User: Which surface of the target, a DUF4258 domain-containing protein from the Parcubacteria group, does this antibody Fv cover?

Target: MRIYYTKHAKERMTLRKITEAMLKASLIDPDEIAYGYFGRSIVFKKFIQGVIKVVFIKEKNKQIIISVIWHSRNKKL

Starting Fv: VH: DVQLQESGPGLVKPSQSLSLTCSVTGYSITDEAYWNWIRQFPGNKLEWMGYIDNDGDTNYNPSLKNRVSITRDTSKNQFFLKLNSVTAEDTARYYCTRLKLFDPYWGQGTLVTVSA VL: DIVMTQSQKFMSTSVGDRVSITCKASQNINGYLAWYQQKPGQSPKLLIYSATARATGVPDRFTGSGSGTDFTLTINNMKSEDLADYFCQQSHGNTLTFGAGTKLELK

The two are predicted to dock like this:
Amino acid sequence: MRIYYTKHAKERMTLRKITEAMLKASLIDPDEIAYGYFGRSIVFKKFIQGVIKVVFIKEKNKQIIISVIWHSRNKKL
Amino acid sequence: DVQLQESGPGLVKPSQSLSLTCSVTGYSITDEAYWNWIRQFPGNKLEWMGYIDNDGDTNYNPSLKNRVSITRDTSKNQFFLKLNSVTAEDTARYYCTRLKLFDPYWGQGTLVTVSA
Amino acid sequence: DIVMTQSQKFMSTSVGDRVSITCKASQNINGYLAWYQQKPGQSPKLLIYSATARATGVPDRFTGSGSGTDFTLTINNMKSEDLADYFCQQSHGNTLTFGAGTKLELK
């Protein structure tokens, strides 16, 4: 499965200190899933730093990452 | 607390353009969300008009046949609706909304009447 | 366009009743379905997202069910504050569309 990023998605992920390993773990083994807006898929994954939310489009052989953010952060950084 | 407030003229003449402002407080319009205009007709029917997202990308309801445009001013934390060539059938209560999966916000809505 | 049909425009009910409001999509929308409540003079309020998940602060007497084309909002133990208009909304397509609404009224 190939991963593509829209526009600023990768830049913002990096600025938010979210690694590609965290993204891949979230896509492969999410803790929760949801149906977003405009046909987007949403997954949530718990990490020691907090909960990551990934918004993406599923296509046949690829996943197009729209946004990767901290849905919540643990306070101790 | 997030608040959205619609403003603009309540009366518009046919064939003119309707222009509305949504003023947002408590949340940056550049943070993740869809910033929408939704209208409610007499009889309560709801129609989504379009959005501008946190990146400034737009998506419009094709049923409005290119009459709609949505823009923003990030320095004022505002986004705007323009609807061209209005008729009496565009009379509705216009809401601006922040659509986020768990936590959508709706403004109070503003009534716009299109009448000669 | 994905058409959302709420076949009942009005429903008469009583406090304490179990009420089921239905919504049918014109095509498969998987779980891309939300339910909104609107009281007179107010803007719509999200009740259910992803067909079955309650929004924050929504009482557990509200239950969403269904997938694909047939969806139901159920209110167990109906209360007087639940008298409102209820709208379904799809988010599967590139647009958002709403059902025409169902008004709950007291018998």

Expert: Mainly target residues Y35 to R40, a strand running into a loop, plus nearby I42 and K53. Heavy-chain Y34, W48 and Y51 and light-chain L96 surround target F38, while light-chain S50, S91 and H92 hydrogen-bond to the target backbone. Numbering is sequential along each chain. All structures and outcomes here are computed, not measured.

User: Heavy-chain D57R+L101D with light-chain Y32F: good idea or bad idea for binding?

Expert: Good idea; predicted affinity rises, making this the reference. Heavy-chain D101 trades leucine's packing on target I42 for a salt bridge with K53 and a backbone hydrogen bond to Y37. Light-chain F32 loses tyrosine's hydrogen bonds but still covers target Y35, G36, G39 and R40. Heavy-chain R57 makes no steady contact. The bridge may help, though no edit is isolated.

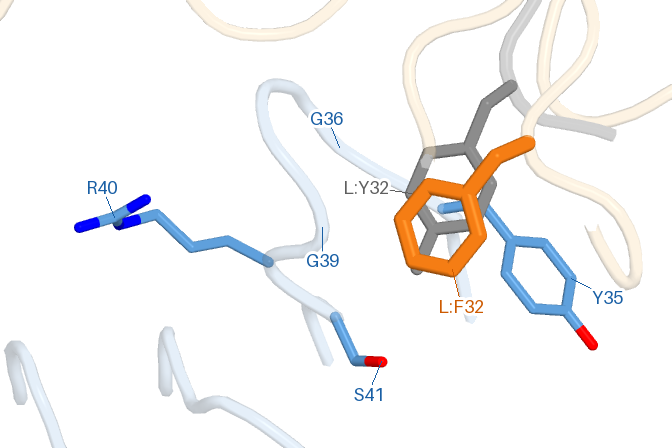
Light-chain Y32F beside target Y35, G36, G39 and R40, with the old side chain gray, the new orange and target residues blue. These views use one predicted model apiece and draw its polar contacts as dashes; only those that persist from model to model count as bonds in the text.

User: Judge heavy-chain F102V: does binding drop?

Expert: No, predicted binding climbs, and the reference takes this edit. The CDR-H3 phenylalanine lies against target A34 to G36 and I42; valine only grazes them. Less bulk may let its neighbors settle: heavy-chain D101 now packs on target I42, and light-chain L96 on Y37.

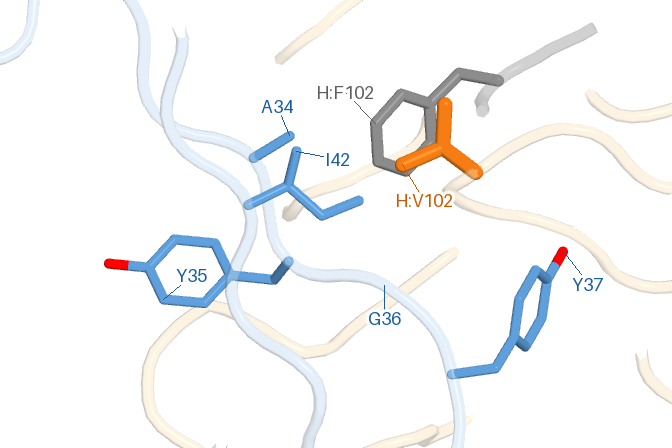
Heavy-chain F102V near target A34 to Y37 and I42.

User: Is binding gained or reduced with light-chain F32Y+L96M?

Expert: Reduced, in the prediction, so the reference stands. Tyrosine adds hydrogen bonds to target G39, R40 and S41, and methionine keeps leucine's contacts with Y37 and F38. These contacts don't explain the loss.

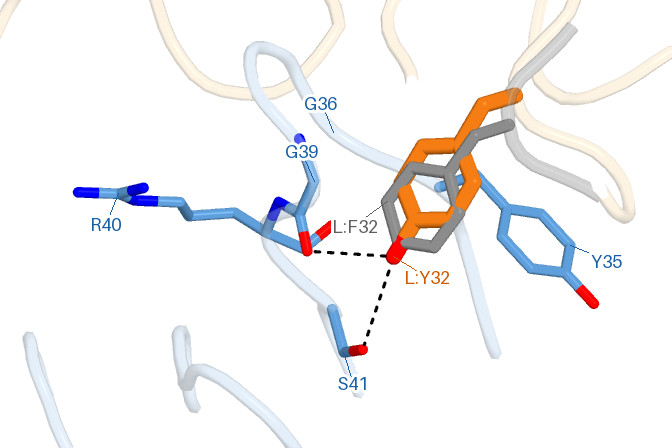
Light-chain F32Y near target G39, R40 and S41.

User: Does heavy-chain Y51H+D103W with light-chain F32I improve or worsen binding?

Expert: It worsens predicted binding greatly. Heavy-chain H51 still meets target F38, and W103 only skims the surface. Light-chain I32 keeps just target Y35 of the ring's four partners, and light-chain S91 loses its bond to target G36. The missing ring is a plausible cause.

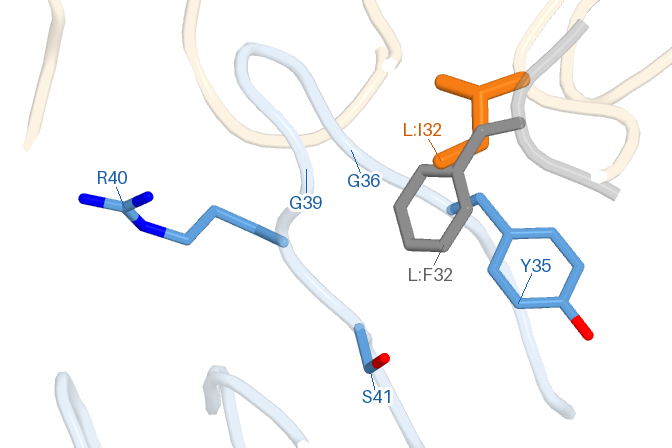
Light-chain F32I near target Y35, G36, G39 and R40.

User: Does heavy-chain E32Q+L99G tend to improve or spoil binding?

Expert: It spoils predicted binding badly. Heavy-chain E32 has little contact to lose, but L99 rests against target Y37 and F38. Glycine probably leaves a hollow beside those rings.

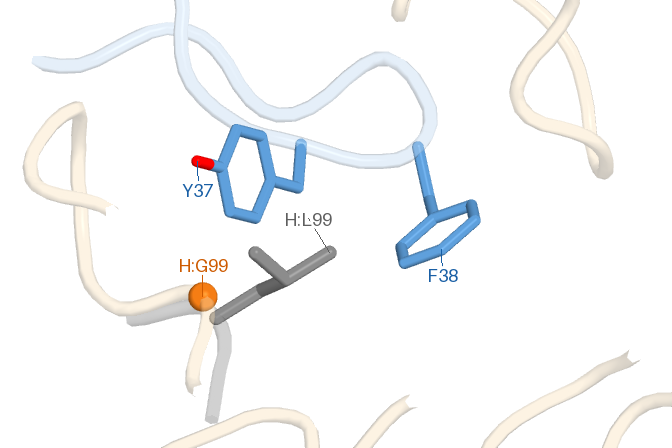
Heavy-chain L99G near target Y37 and F38.

User: Is binding better after heavy-chain Y51W with light-chain F32V, or not?

Expert: Not; it's predicted to be far worse. Heavy-chain W51 retains target F38, but light-chain V32, like isoleucine, reaches only Y35. Again light-chain S91 loses its bond to target G36.

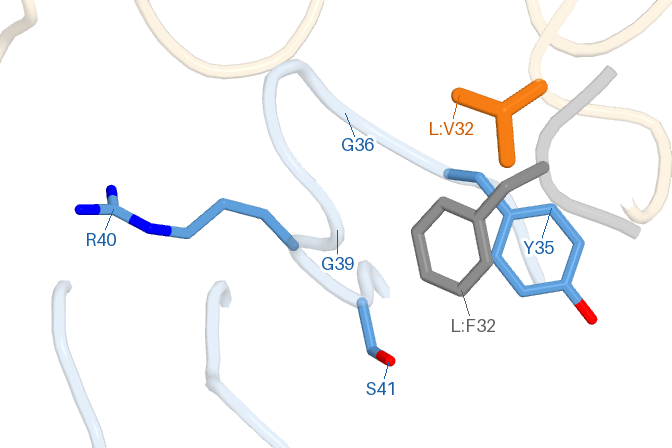
Light-chain F32V near target Y35, G36, G39 and R40.

User: Heavy-chain D101N with light-chain Y49L+L96K: good idea or bad?

Expert: Bad; predicted binding collapses, with no reliable pose to inspect. Asparagine removes the charge that pairs with target K53, and lysine puts a charge where leucine meets target Y37 and F38. Either could hurt. The light-chain framework's Y49 only brushes target E32 in the reference.

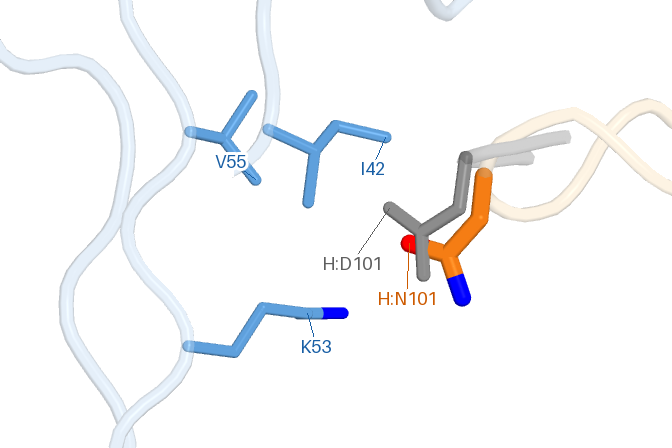
Heavy-chain D101N, laid onto the reference pose, near target I42, K53 and V55.

User: Judge heavy-chain D101L with light-chain N94T+L96M: does binding drop?

Expert: Yes, modelled binding drops. Heavy-chain L101 touches target I42 but cannot form the salt bridge with K53, while both light-chain edits preserve their contacts. That suggests the charge matters, although light-chain L96M also appears in an earlier losing round.

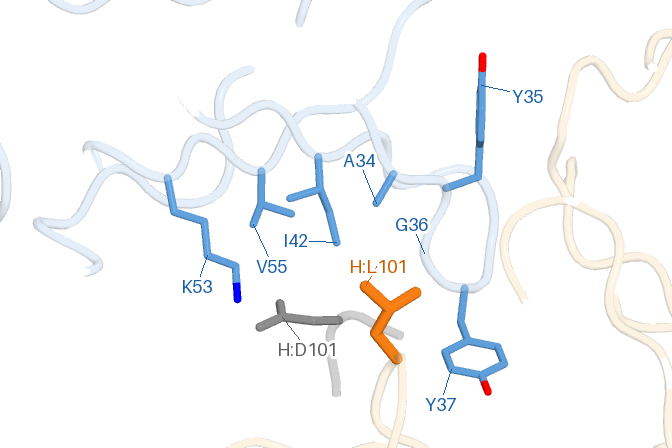
Heavy-chain D101L near target I42 and K53.

User: Is binding gained or reduced with heavy-chain E32D and light-chain H92V+G93V?

Expert: Neither; it's about unchanged in the prediction, and the reference stays. Light-chain V92 loses histidine's backbone bond to target G39, V93 remains peripheral, and heavy-chain D32 makes no steady contact. These positions seem tolerant.

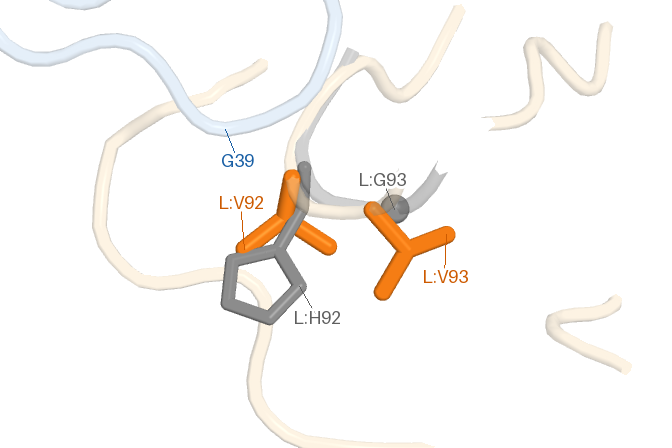
Light-chain H92V+G93V near target G39.

User: Does heavy-chain L99I with light-chain S50N improve or worsen binding?

Expert: It worsens predicted binding sharply. Heavy-chain I99 keeps target Y37 but loses F38, while light-chain N50 preserves serine's packing and backbone bond at target Y35. Side-chain shape may matter, but so small a contact change hardly explains the fall.

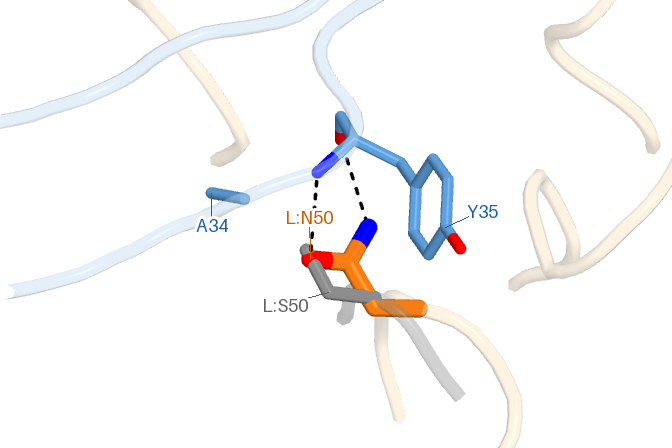
Light-chain S50N near target A34 and Y35.

User: Does light-chain F32I alone tend to improve or spoil binding?

Expert: It spoils predicted binding severely. Isoleucine abandons target G36, G39 and R40, and light-chain S50 loses its hold on target Y35. This round isolates the position: a flat ring can probably lie along the backbone exposed by those glycines, where a branched side chain cannot.

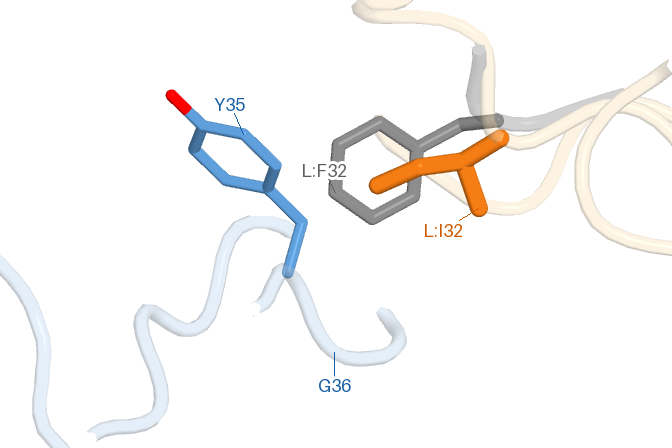
Light-chain F32I near target Y35 and G36, with the old binder laid onto the new pose.

User: Is binding better after light-chain F32H+Y49L, or not?

Expert: No, it's computed to be much worse. Histidine packs on target Y35 and G39 and hydrogen-bonds to the G36 backbone, but misses R40. Leucine loses tyrosine's faint touch on target E32. A smaller, more polar ring may be inadequate, though both edits could contribute.

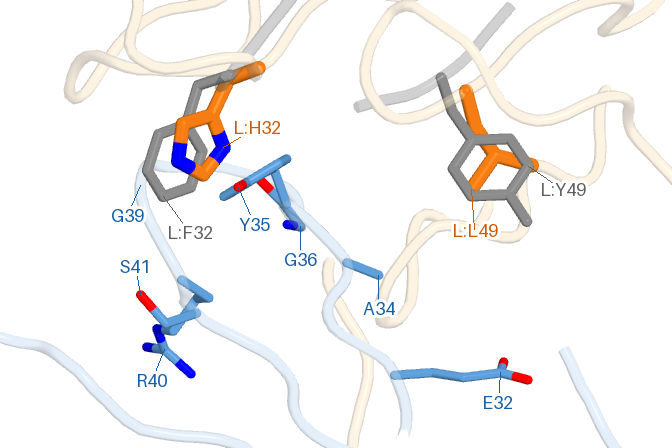
Light-chain F32H+Y49L near target E32, Y35, G39 and R40.

User: Heavy-chain Y34R with light-chain S50T: good idea or bad?

Expert: Bad; expected affinity falls. Heavy-chain R34 keeps target F38 but replaces a hydrogen bond to R40 with a nearby like charge, which probably repels. Light-chain T50 keeps its grip on target Y35 and adds A34.

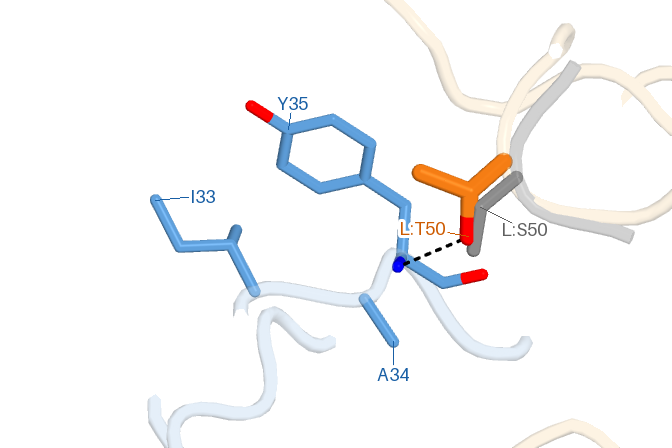
Light-chain S50T near target A34 and Y35.

User: Judge light-chain G93S: does binding drop?

Expert: No, predicted binding holds steady, and the reference is unchanged. Both residues sit at the fringe of target F38 and G39, where a hydroxyl apparently adds little.

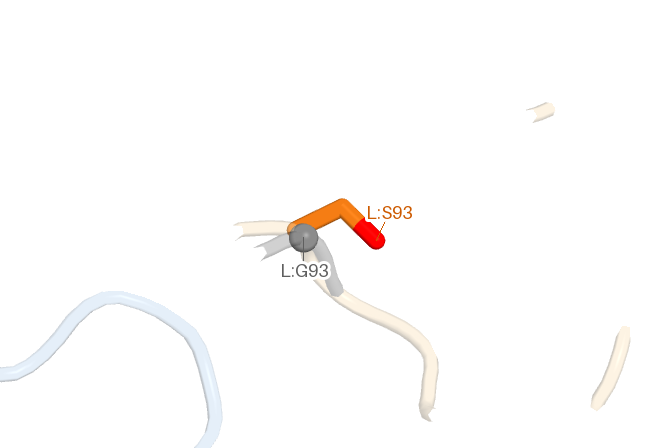
Light-chain G93S, with no target residue close enough to draw.

User: Is binding gained or reduced with heavy-chain V102I and light-chain N94L?

Expert: Neither, by the prediction, so these edits aren't kept. Heavy-chain I102 makes a backbone hydrogen bond to target Y37, and light-chain L94, like asparagine, only grazes target F38. Either branched residue seems to fit heavy-chain 102.

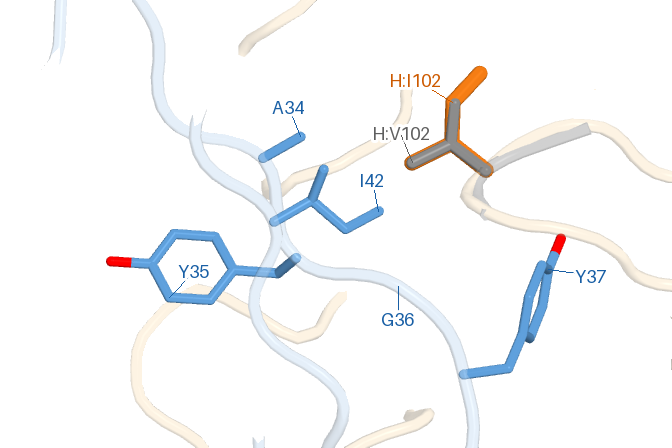
Heavy-chain V102I near target A34 to Y37 and I42.

User: Does heavy-chain L99E with light-chain G31L+S50Y improve or worsen binding?

Expert: It worsens predicted binding drastically, and no dependable pose emerges. Glutamate may bury a charge against target Y37 and F38, while two larger light-chain residues may crowd target Y35. Their effects can't be separated.

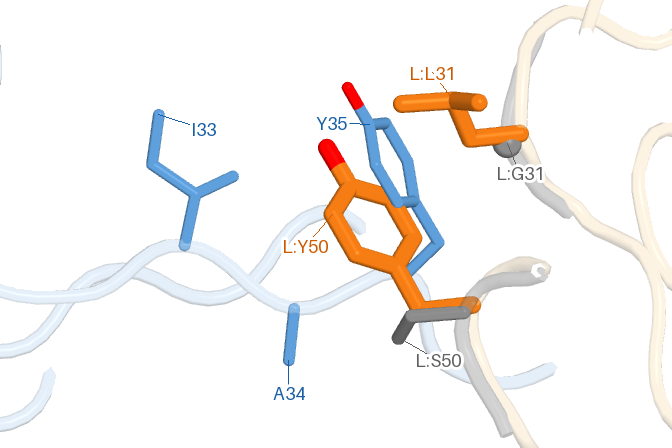
Light-chain G31L+S50Y, laid onto the reference pose, near target I33 to Y35.

User: Does heavy-chain E32H with light-chain G31V+N94V tend to improve or spoil binding?

Expert: It tends to spoil it, in the model. Light-chain V31 gains packing on target Y35, but neighboring light-chain F32 loses target G36, perhaps nudged aside. Heavy-chain H32 and light-chain V94 make only glancing contacts.

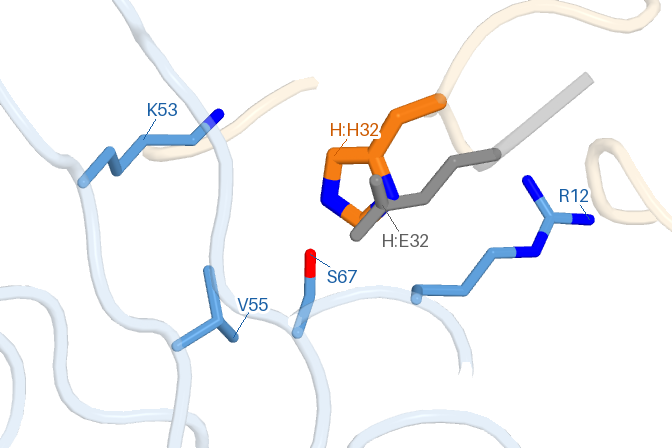
Heavy-chain E32H near target K53 and S67.

User: Is binding better after heavy-chain Y34W with light-chain G31R, or not?

Expert: Better, yes, as predicted, and this becomes the reference. Tryptophan gives up tyrosine's hydrogen bond to target R40 but spreads across Y37, F38 and R40. Arginine packs on target Y35, which glycine scarcely reaches. Broader coverage of the aromatic rings may explain the gain, through either edit or both.

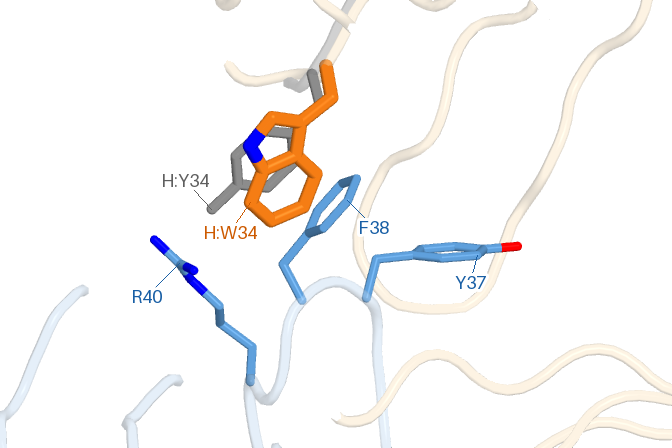
Heavy-chain Y34W near target Y37, F38 and R40.

User: Which design is best overall?

Expert: That one, carrying heavy-chain Y34W+D57R+L101D+F102V and light-chain G31R+Y32F. It is predicted to bind far better than the start, with a confidently modelled interface.

Final Fv: VH: DVQLQESGPGLVKPSQSLSLTCSVTGYSITDEAWWNWIRQFPGNKLEWMGYIDNDGRTNYNPSLKNRVSITRDTSKNQFFLKLNSVTAEDTARYYCTRLKDVDPYWGQGTLVTVSA VL: DIVMTQSQKFMSTSVGDRVSITCKASQNINRFLAWYQQKPGQSPKLLIYSATARATGVPDRFTGSGSGTDFTLTINNMKSEDLADYFCQQSHGNTLTFGAGTKLELK

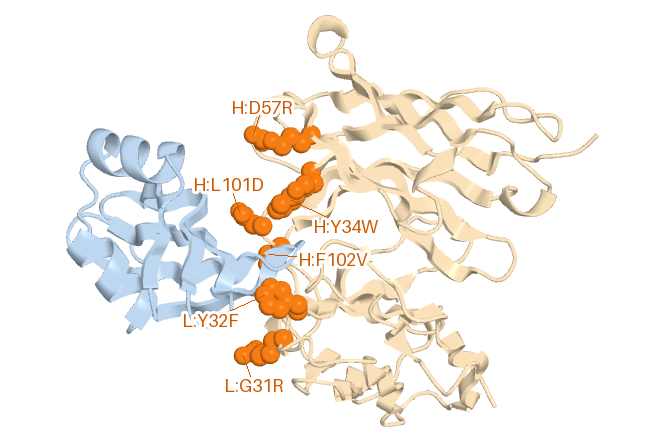
The final complex, target pale blue and binder pale orange, with side chains changed from the start as orange spheres.

User: What does this target want from a binder?

Expert: The predictions favor close, largely nonpolar cover of target Y35 to R40. The clearest requirement is a flat ring at light-chain 32, with phenylalanine in the best designs. Target Y37 and F38 are enclosed by heavy-chain W34, W48, Y51 and L99 and light-chain L96. Light-chain S50 and S91 bond to the target backbone, and light-chain R31 lies against target Y35. Aspartate at heavy-chain 101 pairs with target K53, and heavy-chain 102 suits valine or isoleucine. Light-chain 92 to 94 appear forgiving.

The predictions argue against branched side chains at light-chain 32 and phenylalanine at heavy-chain 102. Less certainly, since those edits come in groups, they discourage replacing heavy-chain L99, enlarging light-chain S50, burying charge against target Y37 and F38, or placing a positive charge beside target R40.